# Fitting a nanobody to a flavin reductase-like protein

A protein surface that mixes charged and nonpolar groups poses a chemical problem: a binder must cover the nonpolar parts without stripping water from charges it cannot pair. The target here, a flavin reductase-like domain-containing protein from Bacillales, presents such a site, with arginines, aromatic rings and exposed backbone. The binder is a 116-residue nanobody. All structures and binding effects are computed rather than measured, and may be mistaken.

Target sequence: MSNVSAEENKPNQLVSSEEFRNVIGHFASGVSIITVRESEVNYGITASAVSSVSLEPPMLLICANKSTGTCHAISKAGSFTVNILAENQIDLALQFARANTDKFQDINMSYGELGNPVLNDTLAQIECRVVEEVTGGTHSVFLAEVQTAKAAEKDPLVYFRGKFGEFNQTSR

Starting nanobody: QVQLQESGGGLVQPGGSLRLSCAASGDIDKFNFMGWYRQSPGKQRELVATILSFGFTSHVYSVKGRFTISRENAKNAWYLQMNSLKPEDTGVYYCHAETYSGPESWGQGTQVTVSS

A model of the two together, with the target as the first chain:
Amino acid sequence: MSNVSAEENKPNQLVSSEEFRNVIGHFASGVSIITVRESEVNYGITASAVSSVSLEPPMLLICANKSTGTCHAISKAGSFTVNILAENQIDLALQFARANTDKFQDINMSYGELGNPVLNDTLAQIECRVVEEVTGGTHSVFLAEVQTAKAAEKDPLVYFRGKFGEFNQTSR
Amino acid sequence: QVQLQESGGGLVQPGGSLRLSCAASGDIDKFNFMGWYRQSPGKQRELVATILSFGFTSHVYSVKGRFTISRENAKNAWYLQMNSLKPEDTGVYYCHAETYSGPESWGQGTQVTVSS
Repeated sequence: MSNVSAEENKPNQLVSSEEFRNVIGHFASGVSIITVRESEVNYGITASAVSSVSLEPPMLLICANKSTGTCHAISKAGSFTVNILAENQIDLALQFARANTDKFQDINMSYGELGNPVLNDTLAQIECRVVEEVTGGTHSVFLAEVQTAKAAEKDPLVYFRGKFGEFNQTSR
Repeated sequence: QVQLQESGGGLVQPGGSLRLSCAASGDIDKFNFMGWYRQSPGKQRELVATILSFGFTSHVYSVKGRFTISRENAKNAWYLQMNSLKPEDTGVYYCHAETYSGPESWGQGTQVTVSS
């Protein structure tokens, strides 16, 4: 049977977006809101792509879709805040996931040392100064040094397989 | 401009099921927000269920456990599986989507009637 060659001629075929979204959703994560102020306007977006990078110096990265106003604002401002959500903050996650709403309506916030919004009732707030911006497909990866960081005694909002959930500490 | 087209509405008995489909004319990976709204007689349009770009789904309390939203990127479509239908689910159902930059699209609507 000679119909064998077509698939073998594509050794570098990528997984589908749908398959990858499903599989990567098995990596449980926290949920964050990335905030920035630029030209006297506040921007923010719900994100799960946050990772620590280094302790000395203290560094992290975030990923933001290049088509969002928040991504453009981070590029211009050169700084941002990572606001890690607590378990009872699903409504904040939904609010900052929309493009066509007043995201900052009735939000308990202040401005941090870098001039960006800090969402006061969240689990943790990390103020960051951008070091490098790299394109990864549809997203920018912002590598940043951490200026300030603080956390509260709260449980995190967890994201797993397309659902919000709770953290339950094991007995160990 | 991406166009959205609903299908699958109709007349059904209480306790029955329907599956609504929304077909998009373009790539649905560009949408940050995809969902279903409904407008019951004499009421304002309300969100029924949504999928966000990172896969989060949310359903309004009155349909939780009975309705399931899902998507099929290969067909540029998303769906609303409606089980255990009740007369109060009667209304016009609209599919809706937003891009990351803000532009949004709406379907024309499909009638769902649950009558005993």

Numbering is sequential along each chain and follows no antibody scheme. In the starting model, binder Asp29 in CDR1 forms a salt bridge with target Arg21. CDR2 lays Phe54 and Phe56 against target Tyr159, and Glu98 in CDR3 pairs with target Arg98. Each mutant is compared with the parent sequence, the best design up to that point.

## The target's Arg98 loop

With F33Y+S58D, predicted engagement of the target strengthens. Binder residue 33 rests against target Arg98 with either ring. Binder Ser58 has no stable partner, whereas Asp58 grazes target Leu94, and binder Glu98 gains packing against target Ala99. These small changes do not reveal which mutation helps. Both enter the parent sequence.

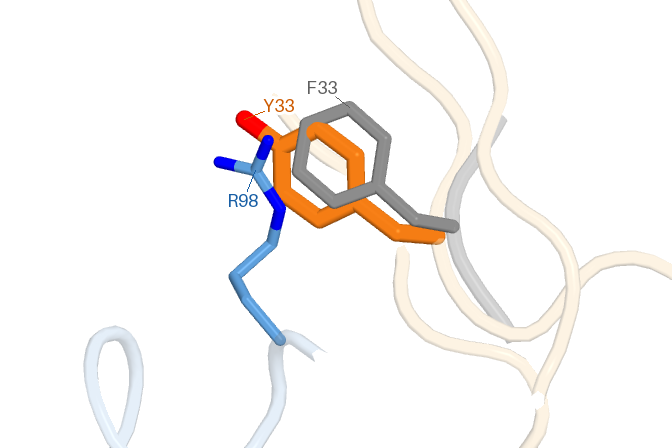
F33Y beside target Arg98, with the old side chain gray, the new one orange and target residues blue. Throughout, dashed lines are the polar contacts of just the one model drawn; only those that persist from model to model count as bonds in the text.

E98K+G102S sharply reduces predicted engagement relative to the parent. Binder Glu98 normally pairs with target Arg98 and hydrogen-bonds to the backbone of target Ala99 and Asn100, while binder Gly102 bonds to that asparagine through its own backbone. The mutant cannot be placed reliably. Repulsion between lysine and arginine is a plausible cause, although losing glycine's flexibility may contribute.

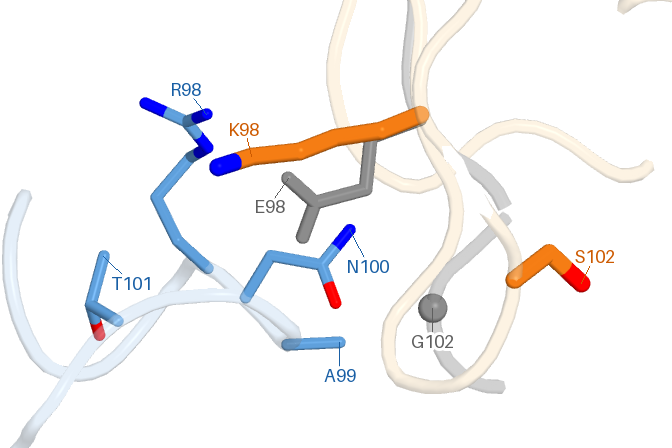
E98K+G102S laid onto the parent's pose, with target Arg98, Ala99, Asn100 and Thr101.

## CDR2 and the target's Tyr159 strand

Think of Y33L+F56L as a downgrade to predicted binding. It removes two binder rings, one against target Arg98 and the other against target Tyr159 and Phe164. Leucine is nonpolar but lacks their broad, flat faces. Poorer packing is only an inference, since the mutant's position is uncertain.

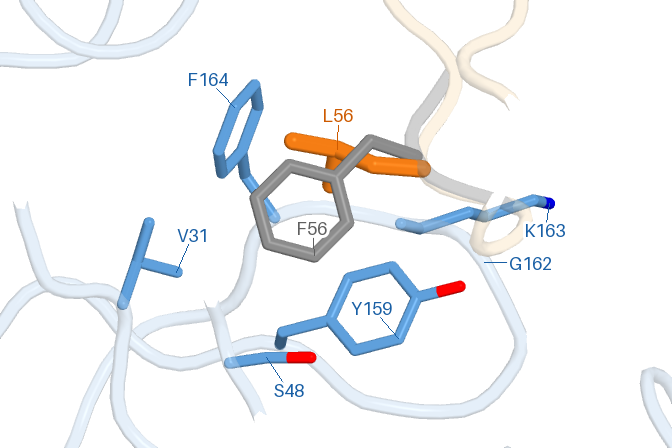
F56L among target Val31, Ser48, Tyr159 and Phe164.

Where Y33V+F54M is made, predicted affinity slips. In the parent, binder Tyr33 leans on target Arg98, and the backbone of binder Phe54 hydrogen-bonds to target Tyr159. Valine may be too short to cover the arginine, and methionine may seat CDR2 differently, but no dependable model settles the matter.

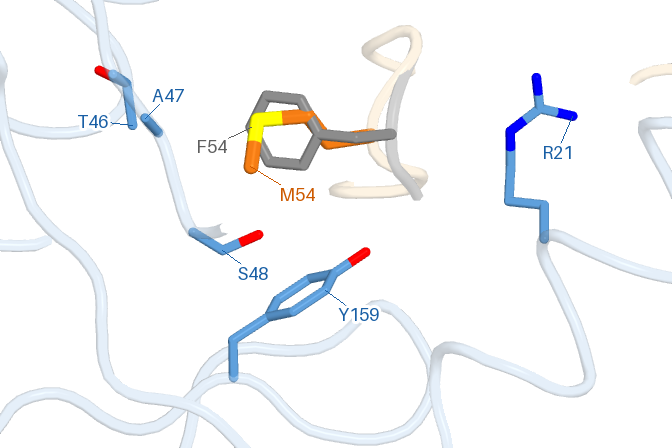
F54M near target Arg21, Thr46, Ser48 and Tyr159.

The predicted effect of F54L+D58N on binding is a large reduction. Leucine could in principle keep the backbone bond to target Tyr159, and binder Asp58 only brushes target Leu94. The parent's contacts therefore do not explain the loss, and the mutant yields no trustworthy arrangement.

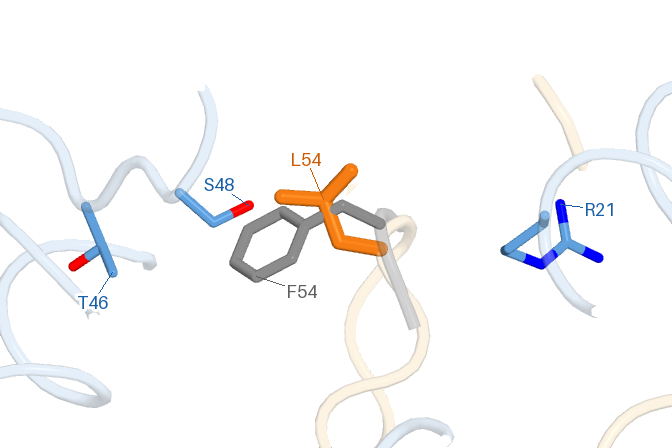
F54L near target Arg21, Thr46 and Ser48.

As far as predicted binding goes, F54T+T99Y is strongly detrimental. Binder residue 54, whose backbone holds target Tyr159, becomes small and polar, while binder residue 99, in glancing contact with target Ala99, becomes bulky. Either change could unsettle its loop, and the resulting complex is uncertain.

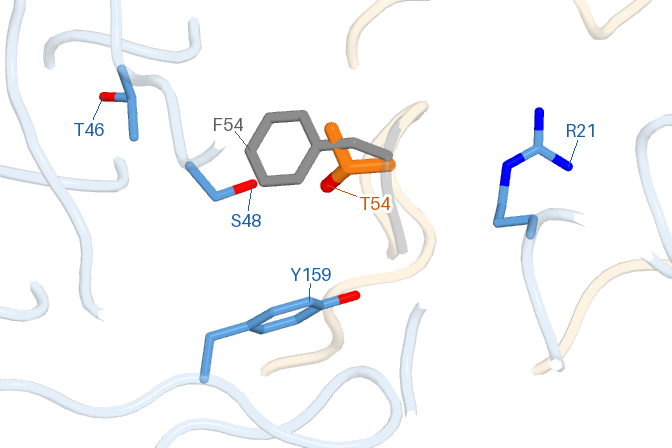
F54T laid onto the parent's pose, with target Arg21, Thr46, Ser48 and Tyr159.

## Around the target's Arg21 and Arg98

With D29S+G102N, modelled engagement wanes steeply. In this parent, binder Asp29 only skims target Ser17 and Arg21, and binder Gly102 makes its backbone bond to target Asn100. Lost charge attraction or a more restricted CDR3 backbone could be responsible, but there is no reliable structure to distinguish them.

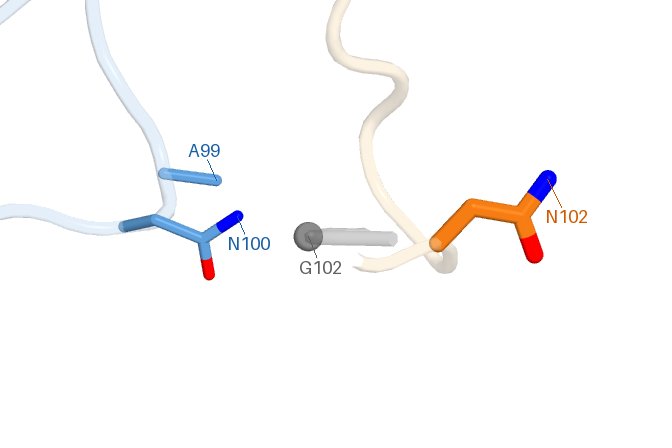
G102N laid onto the parent's pose, beside target Ala99 and Asn100.

Y33D+E98D lowers predicted engagement relative to the parent. Target Arg98 loses the ring that lies against it, and its salt-bridge partner shortens by one methylene. Although the new contacts are unresolved, the result suggests that extra negative charge cannot substitute for shape and reach.

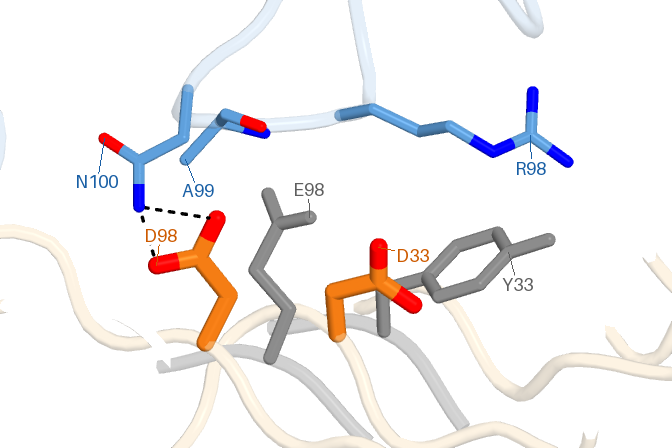
Y33D+E98D beside target Arg98, Ala99 and Asn100.

F54Y+E98R amounts to a downgrade in expected binding. A hydroxyl is added to the binder residue bonded to target Tyr159, and a positive charge replaces the partner of target Arg98. No convincing placement emerges, but charge repulsion would fit both this mutant and the one carrying E98K.

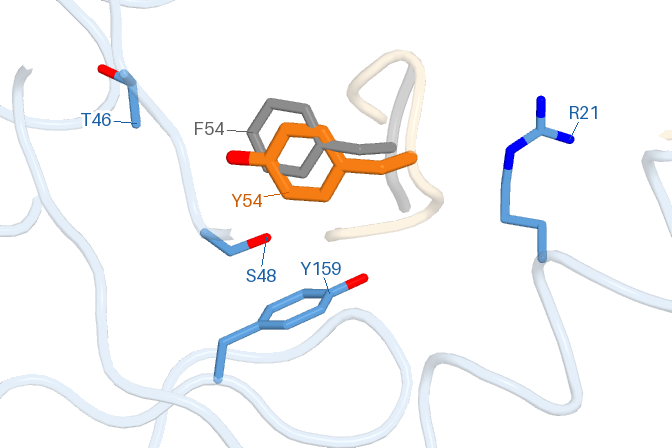
F54Y laid onto the parent's pose, with target Arg21, Thr46, Ser48 and Tyr159.

Where Y33F+F54Y is made, predicted affinity falls sharply. The mutant has no well-defined position on the target. Binder Phe33 already packs against target Arg98 in the starting design, so suspicion falls on the hydroxyl of binder Tyr54, which may be costly to bury. The pairing does not prove this.

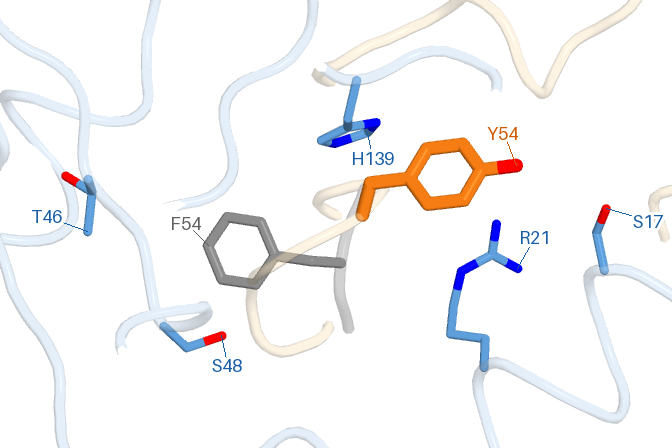
F54Y among target Ser17, Arg21, Thr46, Ser48 and His139.

## CDR2 and the target's helices

The effect of Y33F+L52I on computed binding is a large improvement. Binder Phe33 keeps the contact with target Arg98. Binder Leu52 packs against target Ala97, whereas Ile52 only lightly meets target Leu94, Ala97 and Arg98.

The nanobody also shifts. Its Phe54 gains packing against target Thr46 and Phe164, and its Phe56 leaves target Tyr159 for Phe20, on a helix. Both binder residues lose their backbone bonds to target Tyr159. Isoleucine's branching near the backbone may favor this new seating, with nonpolar burial repaying the lost bonds, though neither mutation is tested alone. Both are carried forward.

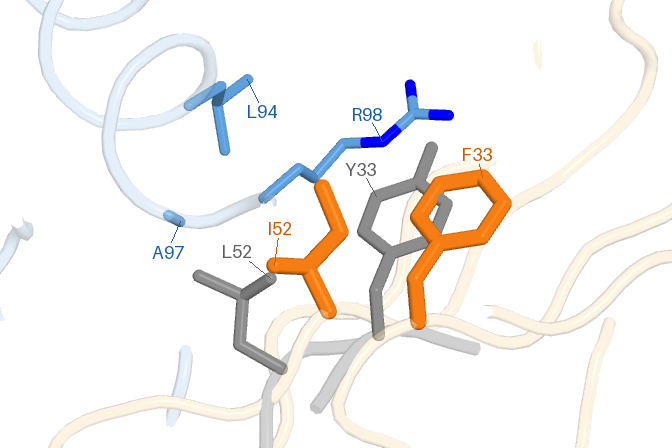
Y33F+L52I beside target Leu94, Ala97 and Arg98.

For predicted binding, F33G+G55A is severely detrimental. The binder loses its ring against target Arg98 and gains a methyl where its Gly55 grazes target Ser48. A cavity or a strained loop is plausible, but the mutant cannot be positioned with confidence.

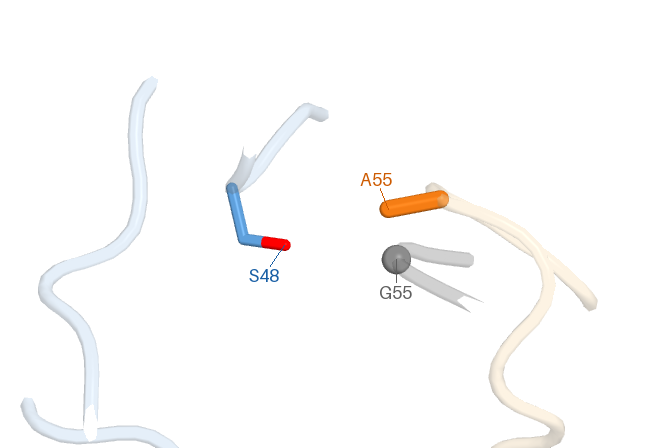
G55A beside target Ser48.

With F33A+F56I, predicted engagement weakens greatly. Binder Ala33 scarcely reaches target Arg98. Binder Ile56 retains phenylalanine's contacts with target Phe20 and Ile24 but misses His139. Binder Ile52 and Glu98 gain contacts along target residues 97 to 99, apparently too little to replace the two rings.

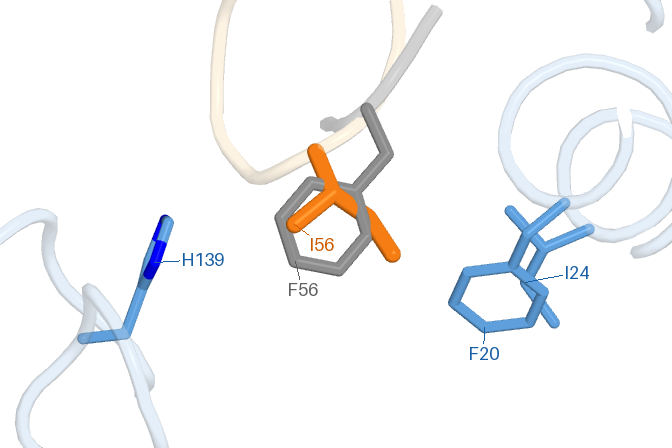
F56I with target Phe20, Ile24 and His139.

Where F56T+H96Y is made, expected affinity drops steeply. Binder Thr56 keeps target Ile24 but loses Phe20 and His139. Binder Tyr96, like histidine, only brushes target Arg98, and adds a light touch on Asn100. Despite new contacts from binder Thr57 and Asp58 to target Tyr159, the result again suggests that position 56 needs a large ring.

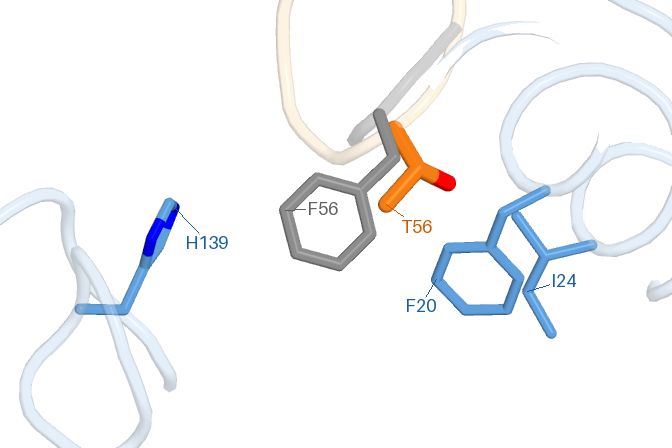
F56T with target Phe20, Ile24 and His139.

## The surface between target Arg21 and Gly162

F54I+T57L improves predicted engagement relative to the parent. Binder Ile54 gives up target Thr46 and Phe164, gains Ala97, and stays against Tyr159, restoring the backbone bond to it. Binder Leu57 trades threonine's hydrogen bond to target Tyr159 for packing across target Arg21, Gly25, Tyr159, Arg161 and Gly162. Binder Phe56 releases target Ile24 but gains a backbone bond to target Arg21.

Leucine plausibly suits this surface because glycines allow close approach and arginines have nonpolar stems. The credit cannot be divided, and both mutations join the parent sequence.

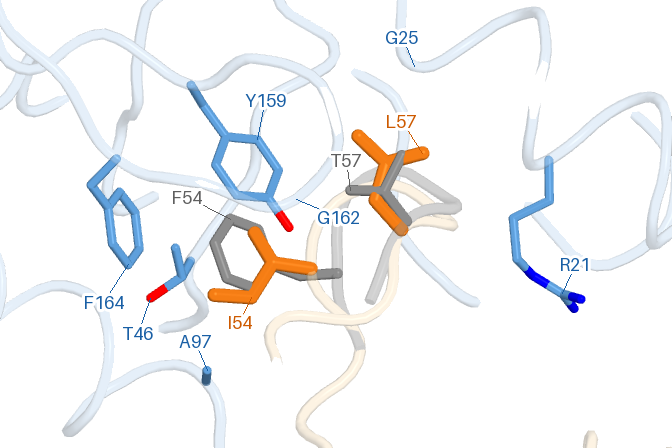
F54I+T57L among target Arg21, Gly25, Ala97, Tyr159 and Gly162.

## CDR3 and the target's loops

Think of E98F+S101E as a major downgrade to predicted binding. Binder Phe98 loses the salt bridge to target Arg98 and merely skims Ala99 and Asn100. Binder residue 101 exchanges a faint contact with target Ser67 for packing and a hydrogen bond at the backbone of target Gly69. That gain seems unable to replace the charge pair.

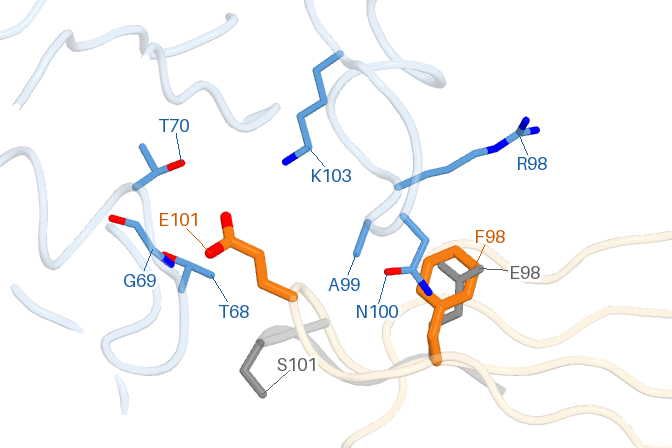
E98F+S101E with target Gly69, Arg98, Ala99 and Asn100.

## The CDR2 turn

The predicted effect of F33Y+I54Y is a large reduction in binding. Binder residue 33 still lies against target Arg98. Binder Tyr54 keeps target Ala97 and reaches Thr46 and Phe164, but loses both its packing and its backbone bond with Tyr159. Binder Leu57 loses target Arg21 and Gly25, although binder Ile52 and Asp58 gain packing. Since binder Tyr33 appears in an earlier improvement, Tyr54 is the likelier cause, perhaps by displacing the loop.

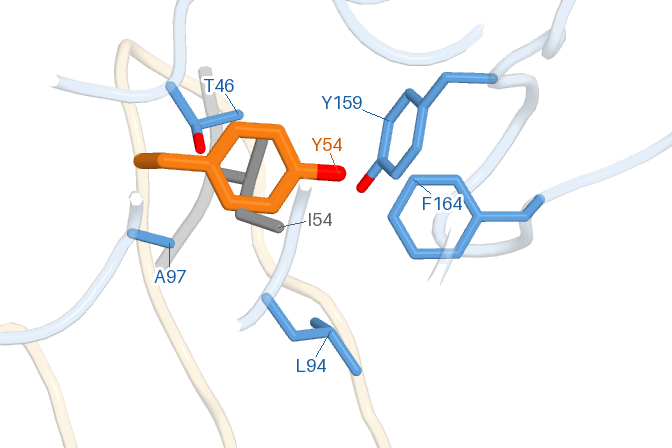
I54Y among target Thr46, Leu94, Ala97, Tyr159 and Phe164.

As far as modelled binding goes, G55A+D58G is detrimental. Binder residue 55 still grazes target Ser48 and now also Tyr159, while binder residue 58 keeps a light contact with target Gly162 and loses one with Arg21. Such faint contacts explain little, and altered loop flexibility or lost charge may matter more.

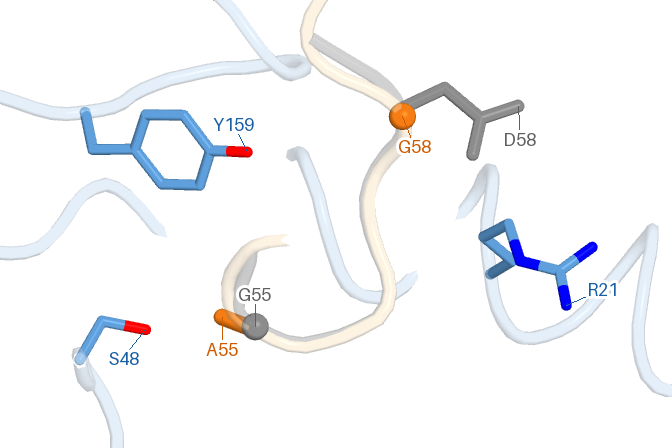
G55A+D58G near target Arg21, Ser48 and Tyr159.

## The whole interface

The best design carries L52I+F54I+T57L+S58D, with position 33 returned to phenylalanine. Its interface is modelled with confidence, and it is predicted to bind far better than the starting nanobody.

Final sequence: QVQLQESGGGLVQPGGSLRLSCAASGDIDKFNFMGWYRQSPGKQRELVATIISIGFLDHVYSVKGRFTISRENAKNAWYLQMNSLKPEDTGVYYCHAETYSGPESWGQGTQVTVSS

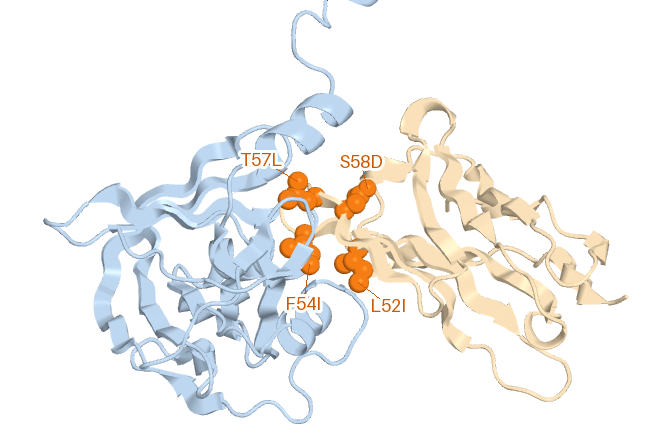
The final complex, with the target pale blue, the binder pale orange and side chains that differ from the start as orange spheres.

Because the mutations come in pairs, preferences at single positions remain inferences. Around target Arg98, the predictions favor an aromatic ring at binder position 33 and glutamate at binder position 98. In CDR2 they favor Ile52, Ile54, Phe56 against target Phe20 and His139, and Leu57 spanning the surface from target Arg21 to Gly162. Binder Gly55 and Asp58 are best retained.

Supporting contacts include binder Asp29 with target Arg21, binder Asn32 with the backbone of target Ala97, binder His59 with target Gly162 and Phe164, and binder Tyr100 with target Asn65 and Thr68.

On the binder, the predictions disfavor reversing, shortening or removing the acid at 98, replacing the rings at 33 or 56 with smaller side chains, placing tyrosine at 54, and substituting the glycines at 55 or 102. Overall they favor a closely fitted nonpolar CDR2 beside an arginine held by both a ring and a carboxylate.